The target is a bacterial lipoyl-binding domain-containing protein.

Target sequence: MSTSDLLSEMPGSVVSIEKTVGDSVEADETILVIEAMKMEIPVAAPRAGKISTILVGPGDQISEGQKLAVIEF

Starting antibody Fv, with VH and VL each numbered sequentially: VH: QVQLVQSGAEVKKPGASVKVSCKASGYTFLSYAMHWVRQAPGQGLEWMGRINPYIGQTKYAPRLQDRVTMTRDTSTSTVYMELSSLRSEDTAVYYCAREDHGGSLDYWGQGTTVTVSS VL: DVVMTQSPLSLPVTLGQPASISCKSSQSFSTPRRSKFLHWFQQRPGQSPRRLIYKVSKRASGVPDRFSGSGSGTDFTLKISRVEAEDVGVYYCMQNYEGPSTFGQGTRLEIK

A model of the two together, with the target as the first chain:
């Protein structure tokens, strides 16, 4: 079993979480949305798999490189 | 199953502090933020604050921010709320409640009664 | 802070009749994603609150289909199509959109 971390590419705040733990996702499927630079930016799965962990929720402030979720494949 | 089990009732004098615990089980503790909400006798719900247990980030109600501290112990899956400089107005039932990923409070603890009396 | 204003604060209802509870926010929820942070809770006498409706209109697990939620902008509504005895309690709306989360004052539903 392999894992892949979903990391934020930029600082911002979490707007919404579009999935829940246990959901299956395809590559490029949106997992959550952040607000950065006054824009809503989707954060997509880097690969197909199953979401094992979500580590942030709406309103959380996040940094560049912040781990947001873990996907198992 | 998801459970939030809170510590027992407390009786305190004005000026003391109280620390209420909320032990989580049945889910991945780090994946869900925890809120604290209180309810004075005969009154409505008052939001006190929120902690993200992974990041450790807290947000407090402005009316309480000088007196409230929320912490967690990830090894015991437990969240704590400490309220200092207690007044009679702090007499209330204190609830922990888990935030789902949509921002709602899907599971609530049984409540902890804190009585502040001279 | 976003102020949530409920009306009525006291709601006596005849068994089997509909009930409607209003919740108005002091700020508009500006986008579809952001407008989804309006939730409803029920607190039966002597019990902890429980989630009733989340994201404006989604029923929580175990909540009967006689409960429904709707609304947008600043105006939100909880409806009970036919009030039953177990519906006695206090109902709260909550926003978790901006700043500190806030609850409405509560609406006490009683059988008359």
């Amino acid at each position: 079993m392999s894992t892949s971390d979903l990391l934020s590419e930029m600082p911002g705040s979490v707007v919404s979480i579009e999935k829940t733990v246990g959901d299956s996702v395809e590559a490029d499927e949106t997992i959550l949305v952040i607000e950065a630079m006054k824009m809503e930016i989707p954060v997509a799965a880097p690969r197909a798999g199953k979401i094992s962990t979500i580590l942030v929720g709406p309103g959380d402030q996040i940094s560049e490189g912040q781990k947001l979720a873990v996907i198992e494949f | 199953q998801v459970q939030l089990v809170q510590s027992g009732a407390e009786v305190k004098k004005p000026g003391a502090s109280v620390k209420v615990s909320c032990k989580a089980s049945g889910y991945t503790f780090l994946s869900y933020a925890m809120h604290w909400v209180r309810q004075a006798p005969g009154q409505g719900l008052e939001w006190m604050g929120r902690i993200n247990p992974y990041i450790g980030q807290t947000k407090y109600a402005p009316r309480l921010q000088d007196r409230v501290t929320m912490t967690r112990d990830t090894s015991t899956s437990t969240v704590y709320m400490e309220l200092s400089s207690l007044r009679s107005e702090d007499t209330a039932v204190y609830y922990c409640a888990r935030e789902d990923h949509g921002g709602s409070l899907d599971y609530w603890g049984q409540g902890t009664t804190v009585t502040v009396s001279s | 802070d976003v102020v949530m204003t409920q009306s009525p604060l006291s709601l006596p209802v005849t068994l089997g009749q509909p009930a409607s509870i209003s919740c108005k926010s002091s700020q508009s929820f500006s986008t579809p994603r952001r407008s989804k942070f309006l939730h409803w809770f029920q607190q039966r006498p002597g019990q902890s609150p429980r989630r009733l409706i989340y994201k404006v209109s989604k029923r929580a697990s175990g909540v009967p289909d006689r409960f429904s939620g709707s609304g947008s902008g600043t105006d939100f509504t909880l409806k009970i199509s036919r009030v039953e005895a177990e519906d006695v309690g206090v109902y709260y709306c909550m926003q978790n959109y901006e700043g500190p989360s806030t609850f409405g004052q509560g609406t006490r539903l009683e059988i008359k």

All structures here are predictions, and every statement about binding is computed from their interfaces rather than measured.

The first candidate carries VH L30Y/H101F and is predicted to bind far worse than the starting design. Before the change, VH Leu30 in CDR-H1 only grazes target Ile54 and Leu55, while VH His101 in CDR-H3 rests against target Ile17 and Ile54. Phenylalanine might seem a natural partner for those isoleucines, but it lacks histidine's hydrogen-bonding nitrogens, and tyrosine at position 30 adds bulk. The candidate cannot be placed reliably on the target, so its contacts do not reveal which replacement is responsible. The starting design remains the current lead.

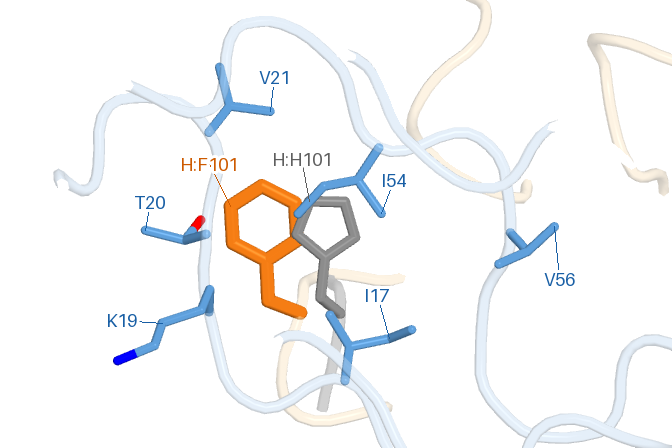
VH H101F is laid onto the earlier design's pose near target Ile17, Thr20, Val21 and Ile54, with the old side chain gray, the new one orange and target residues blue. Each close-up shows one of several predicted models, with close polar atoms joined by dashes; the text counts only contacts that most of the models share.

With VL R33Y/F37L, both in CDR-L1, predicted affinity is higher. VL Arg33 lies across target Val15, Ser16 and Val33 and forms salt bridges with target Glu18 and Glu40. Tyrosine gives up the salt bridges and settles against Glu18 and Val33, while nearby VL Thr31 gains packing against Glu40. At VL position 37, leucine keeps phenylalanine's contact with target Pro58 but no longer reaches target Val15. Exposed salt bridges compete with water and often contribute little, so a ring may serve this surface better than a flexible charged chain, although neither replacement is tested alone. Both are carried forward in the current lead.

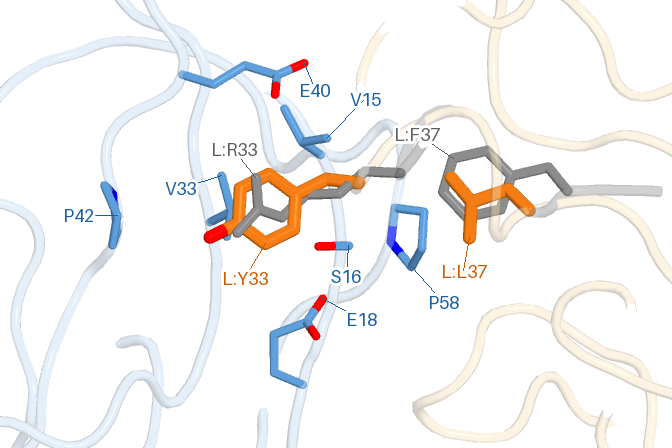
VL R33Y/F37L is shown with target Val15, Glu18, Val33, Glu40 and Pro58.

VL P32E leaves computed binding about the same. Neither proline nor glutamate at this CDR-L1 position makes a lasting contact with the target, which probably explains why so different a side chain is tolerated. Elsewhere, VH His101 gains a hydrogen bond to target Thr20 without evident net benefit. The replacement is not kept.

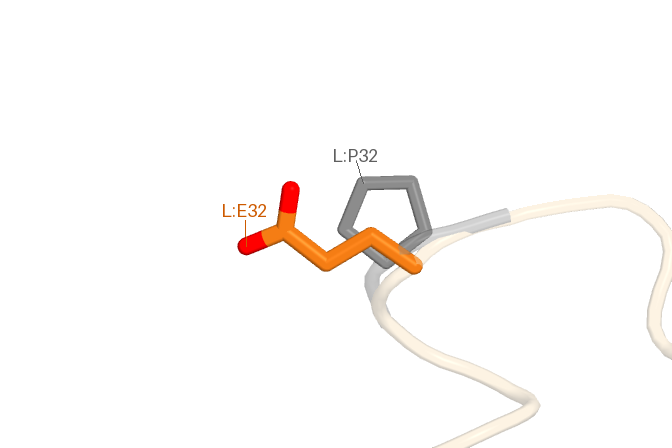
VL P32E is shown with no target residue close enough to be drawn.

The next candidate combines VH A33I with VL Y97D, and the modelled interaction gets weaker. VH Ala33 in CDR-H1 has no consistent partner, whereas the larger isoleucine reaches target Gly57. VH Arg50 also gains a hydrogen bond to the backbone of target Pro58. VL position 97, in CDR-L3, makes no stable contact before or after. These contacts do not explain the decline; crowding by isoleucine or loss of the tyrosine's support within the antibody are possibilities. The current lead is unchanged.

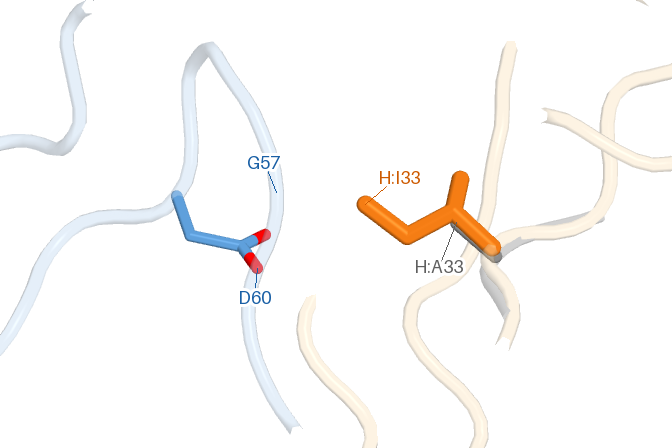
VH A33I is shown beside target Gly57 and Asp60.

VH R50H, in CDR-H2, is predicted to weaken binding greatly. Arginine here forms a salt bridge with target Asp60. Histidine, shorter and mostly uncharged at neutral pH, scarcely reaches that carboxylate, and VH His101 also loses its packing against target Thr20. Because this replacement is made alone, it is good evidence that the site favors arginine's reach and positive charge. This salt bridge appears much less dispensable than those given up at VL position 33, and Arg50 stays.

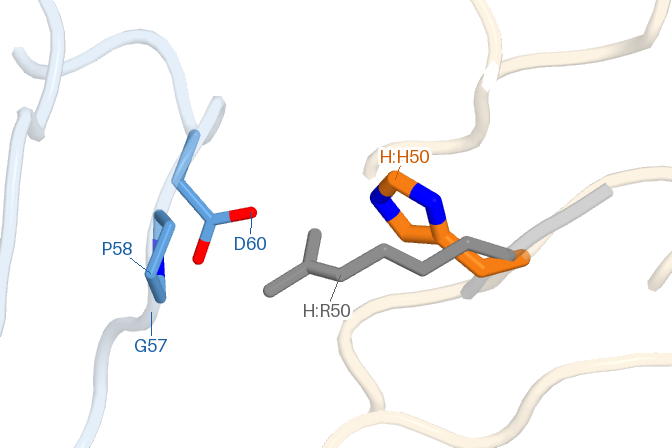
VH R50H is shown with target Gly57, Pro58 and Asp60.

Computed binding goes down with VH L30E and VL T31N together. Glutamate at VH position 30 remains peripheral, brushing target Leu55 and so placing a charge beside a nonpolar side chain. VL Asn31 preserves threonine's hydrogen bond to target Glu40 but not its packing. Elsewhere, VL Tyr33 trades target Glu18 for Val15, VL Arg34 loses its salt bridge to target Glu35, and VH His101 loses its packing on target Thr20. A new hydrogen bond from VH Lys59 to the backbone of target Gly59 apparently does not compensate. Either replacement could be responsible, and both are dropped.

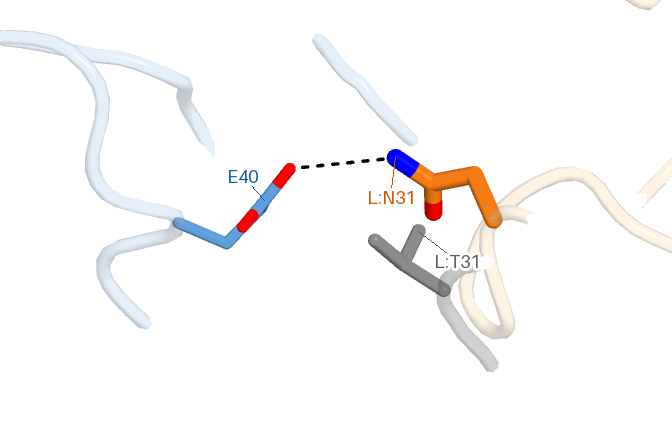
VL T31N is shown next to target Glu40.

Pairing VH L30I with VL K55S leaves predicted affinity essentially unchanged. Isoleucine turns a glancing contact into packing against target Leu55. In CDR-L2, the short serine loses the hydrogen bond that VL Lys55 makes to the backbone of target Ile17, while VL Lys36 picks up a salt bridge with target Glu18. The gains and the loss may cancel, or each may matter little. The current lead stands.

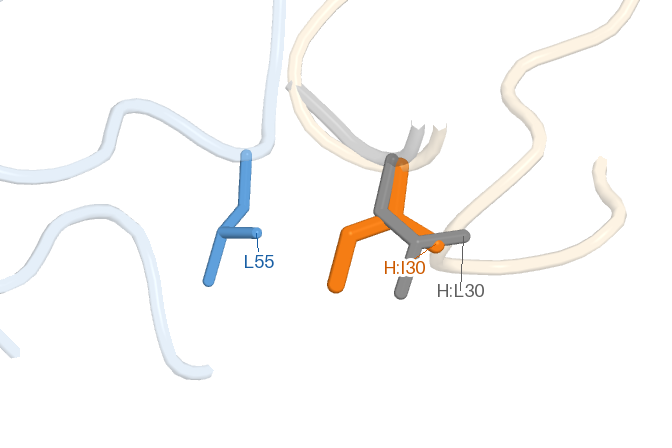
VH L30I is shown next to target Leu55.

The candidate bearing VH N52D is predicted to bind much worse. In the current lead, this CDR-H2 asparagine hydrogen-bonds to the backbone of target Leu55 and to target Asp60, against which it also packs. Aspartate has almost the same shape, but its side chain cannot donate a hydrogen bond and would bring a negative charge next to Asp60. No dependable pose emerges, so this explanation is inferred from the asparagine's contacts. Asn52 is retained.

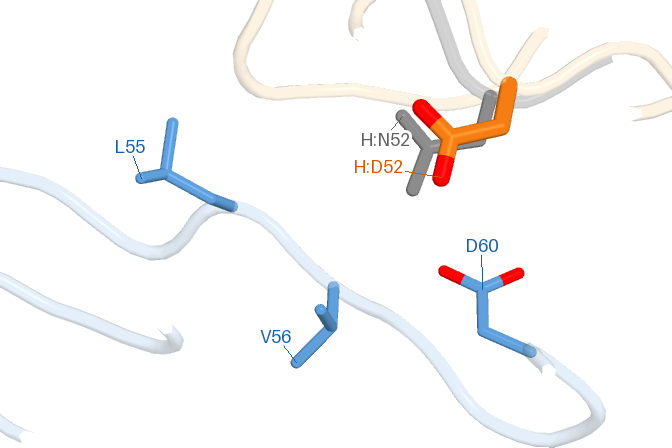
VH N52D is shown with target Leu55, Val56 and Asp60.

When VH I55P is joined by VL Y33L, the modelled interaction gets far weaker. VH Ile55 lies against target Gln66, a contact that proline does not maintain. Its CDR-H2 neighbors Asn52 and Gln57 also lose their packing against target Asp60 and Gln61, respectively, which suggests that proline's constrained backbone disturbs the loop. VL Leu33 touches target Val15 in place of Glu18 and Val33, and VH His101 exchanges packing for a hydrogen bond at target Thr20. With both chains altered, the cost cannot be apportioned, and neither replacement is kept.

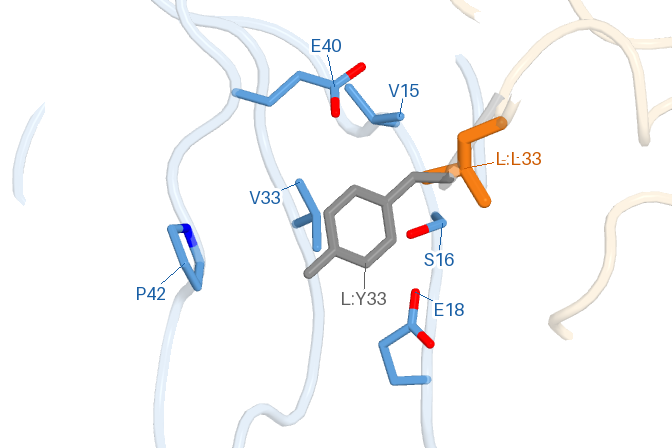
VL Y33L is shown among target Val15, Glu18, Val33 and Glu40.

VL T31S makes no appreciable difference to computed binding. Serine retains the hydroxyl group and the hydrogen bond to target Glu40, but without threonine's methyl group it no longer packs there. Packing also lapses between VL Tyr33 and target Glu18, and between VH His101 and target Thr20. These contacts therefore seem to count for little, a reason not to blame their loss for the declines in other candidates. The current lead remains as it is.

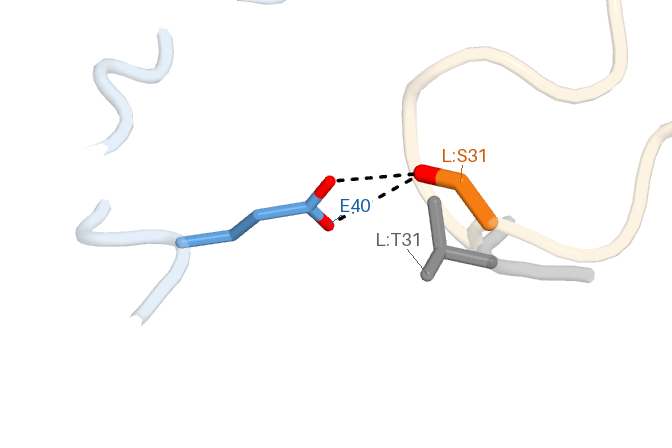
VL T31S is shown beside target Glu40.

Predicted affinity is much lower for VH R50Q combined with VL Y33F. Neutral glutamine cannot form the salt bridge and only skims target Pro58 and Asp60. VH Asn52 stops packing against Asp60 as well, as does VH His101 against target Thr20. VL Phe33, by contrast, keeps the ring's contacts with target Glu18 and Val33 and adds Glu40. Given the result for VH R50H alone, the missing arginine is the likelier cause, and the effect of phenylalanine remains unknown. The candidate is set aside.

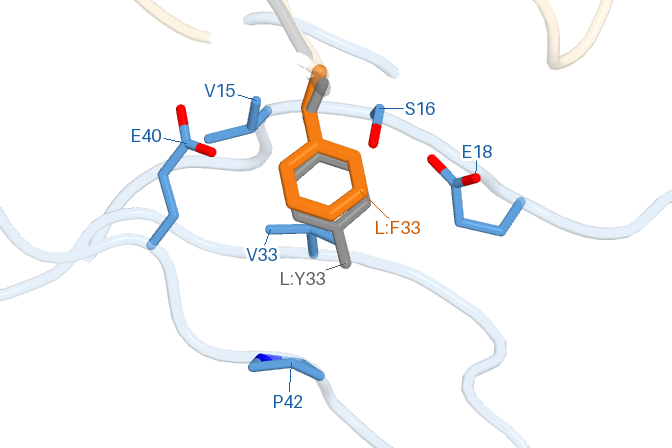
VL Y33F is shown with target Glu18, Val33 and Glu40.

With VH R50L/K59Q, computed binding goes down sharply. Both replacements remove a positive charge from CDR-H2, but in the current lead Lys59 only brushes target Gly59, whereas Arg50 pairs with target Asp60. Leucine offers that carboxylate neither a charge nor a hydrogen bond. The new pose is too uncertain to interpret, although the outcome agrees with those of the histidine and glutamine candidates at position 50. Neither replacement goes forward.

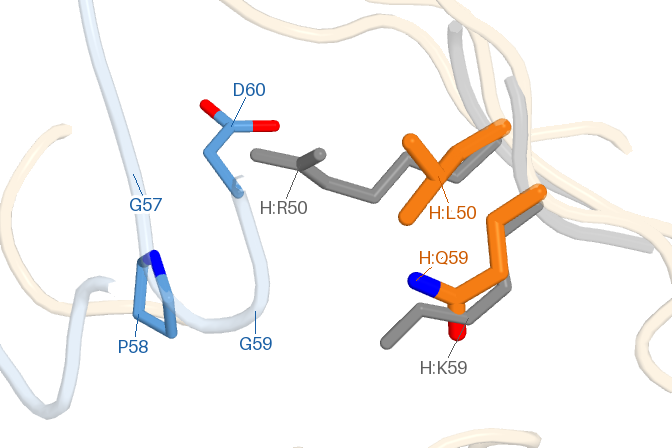
VH R50L/K59Q is laid onto the earlier design's pose near target Gly57, Pro58, Gly59 and Asp60.

VH I55T/Q57L, also in CDR-H2, is predicted to weaken binding. Threonine, smaller and more polar than isoleucine, keeps only a marginal contact with target Gln66. VH Gln57 packs against target Gln61 and hydrogen-bonds to its backbone, and leucine does neither. VH Asn52 again loses its packing on target Asp60, while VH His101 gains a hydrogen bond to target Thr20. The loop seems to prefer nonpolar bulk at 55 and a polar group at 57, though the effects are not separated. The current lead holds.

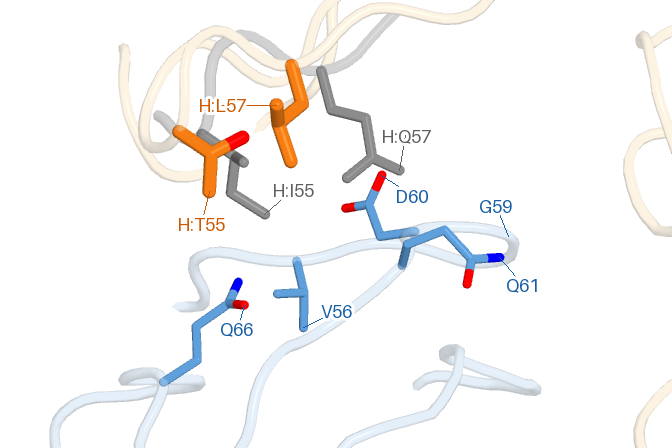
VH I55T/Q57L is shown with target Asp60, Gln61 and Gln66.

The candidate with VL P100V is predicted to bind better. Neither proline nor valine at this CDR-L3 position engages the target steadily. The only new feature is that VL Glu98 comes close to target Glu35, a meeting of like charges that would ordinarily be unfavorable. The contacts thus do not account for the gain, which may arise indirectly from a change in loop shape or flexibility. This candidate becomes the current lead.

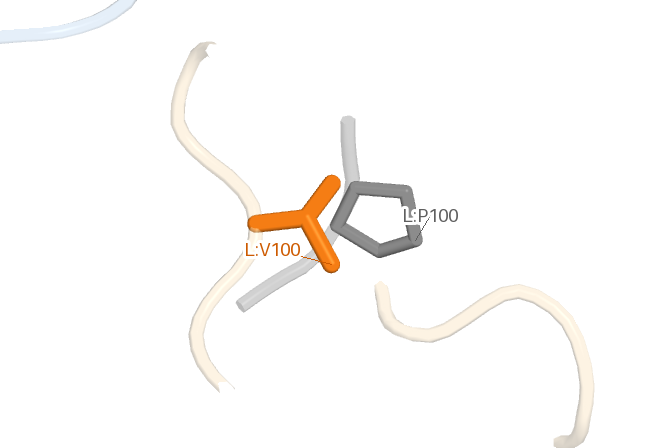
VL P100V is shown, with no target residue near enough to appear.

VH S31F/Y54H makes the modelled interaction much weaker. VH Ser31 in CDR-H1 hydrogen-bonds to the backbone of target Ile54; phenylalanine loses that bond and lies against target Thr53 and Leu55 instead. In CDR-H2, VH Tyr54 packs against Leu55, which the smaller histidine hardly touches. VH His101 gains a hydrogen bond to the Ile54 backbone, but the new contacts apparently cannot replace the original arrangement of a small hydroxyl group and a large ring. The share of each replacement is unknown, and both are discarded.

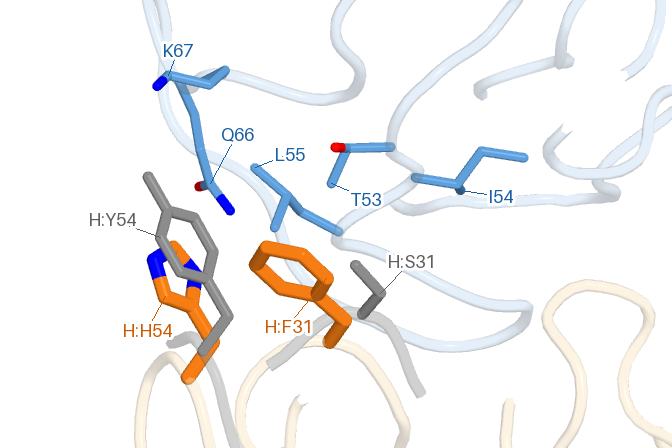
VH S31F/Y54H is shown with target Thr53, Ile54 and Leu55.

For VL T31S/L38F, computed binding goes up. VL Ser31 again keeps the hydrogen bond to target Glu40 and gives up the packing. VL position 38 has no regular contact with the target as either leucine or phenylalanine, but the close approach of VL Glu98 to target Glu35 disappears. Since T31S alone is neutral, phenylalanine may be helping by adjusting the packing beneath the loops. That inference is tentative, because the earlier comparison lacks VL P100V. Both replacements are kept.

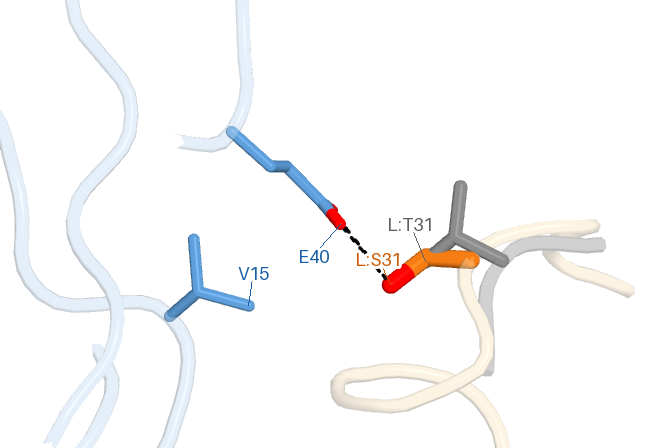
VL T31S is shown with target Val15 and Glu40.

This last candidate is the best overall. It carries VL T31S/R33Y/F37L/L38F/P100V with an unchanged VH, has a confidently modelled interface, and is predicted to bind far better than the starting design.

Final sequence: VH: QVQLVQSGAEVKKPGASVKVSCKASGYTFLSYAMHWVRQAPGQGLEWMGRINPYIGQTKYAPRLQDRVTMTRDTSTSTVYMELSSLRSEDTAVYYCAREDHGGSLDYWGQGTTVTVSS VL: DVVMTQSPLSLPVTLGQPASISCKSSQSFSSPYRSKLFHWFQQRPGQSPRRLIYKVSKRASGVPDRFSGSGSGTDFTLKISRVEAEDVGVYYCMQNYEGVSTFGQGTRLEIK

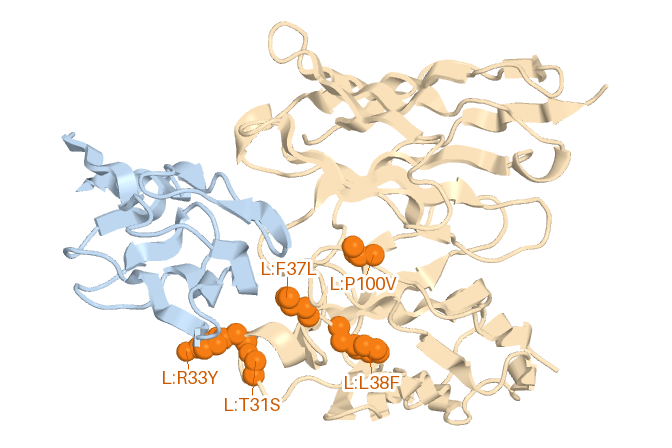
The final complex is shown with the target pale blue, the binder pale orange and the side chains that differ from the start as orange spheres.

Against this target, the predictions favor a binder whose CDR-H2 closely complements target Asp60 and the surrounding backbone. The clearest preferences are for a long, positive arginine at VH 50 and a neutral, hydrogen-donating asparagine at VH 52. Evidence from paired replacements also supports a small hydroxyl at VH 31 for the backbone of target Ile54, tyrosine at VH 54 against target Leu55, isoleucine at VH 55 against target Gln66, and glutamine at VH 57 for target Gln61. VH His101 lies on the patch formed by target Ile17, Thr20, Val21 and Ile54.

In VL, the favored combination has serine or threonine at 31 bonding to target Glu40, tyrosine at 33 against target Glu18 and Val33, arginine at 34 paired with target Glu35, and leucine at 37 on target Pro58. VL Val100, and possibly VL Phe38, appear to help without steady contact of their own. The predictions argue against removing the positive charge that pairs with target Asp60, placing a negative one beside it, putting proline at VH 55, or exchanging the VH side chains that hydrogen-bond to the target's backbone for hydrophobic bulk.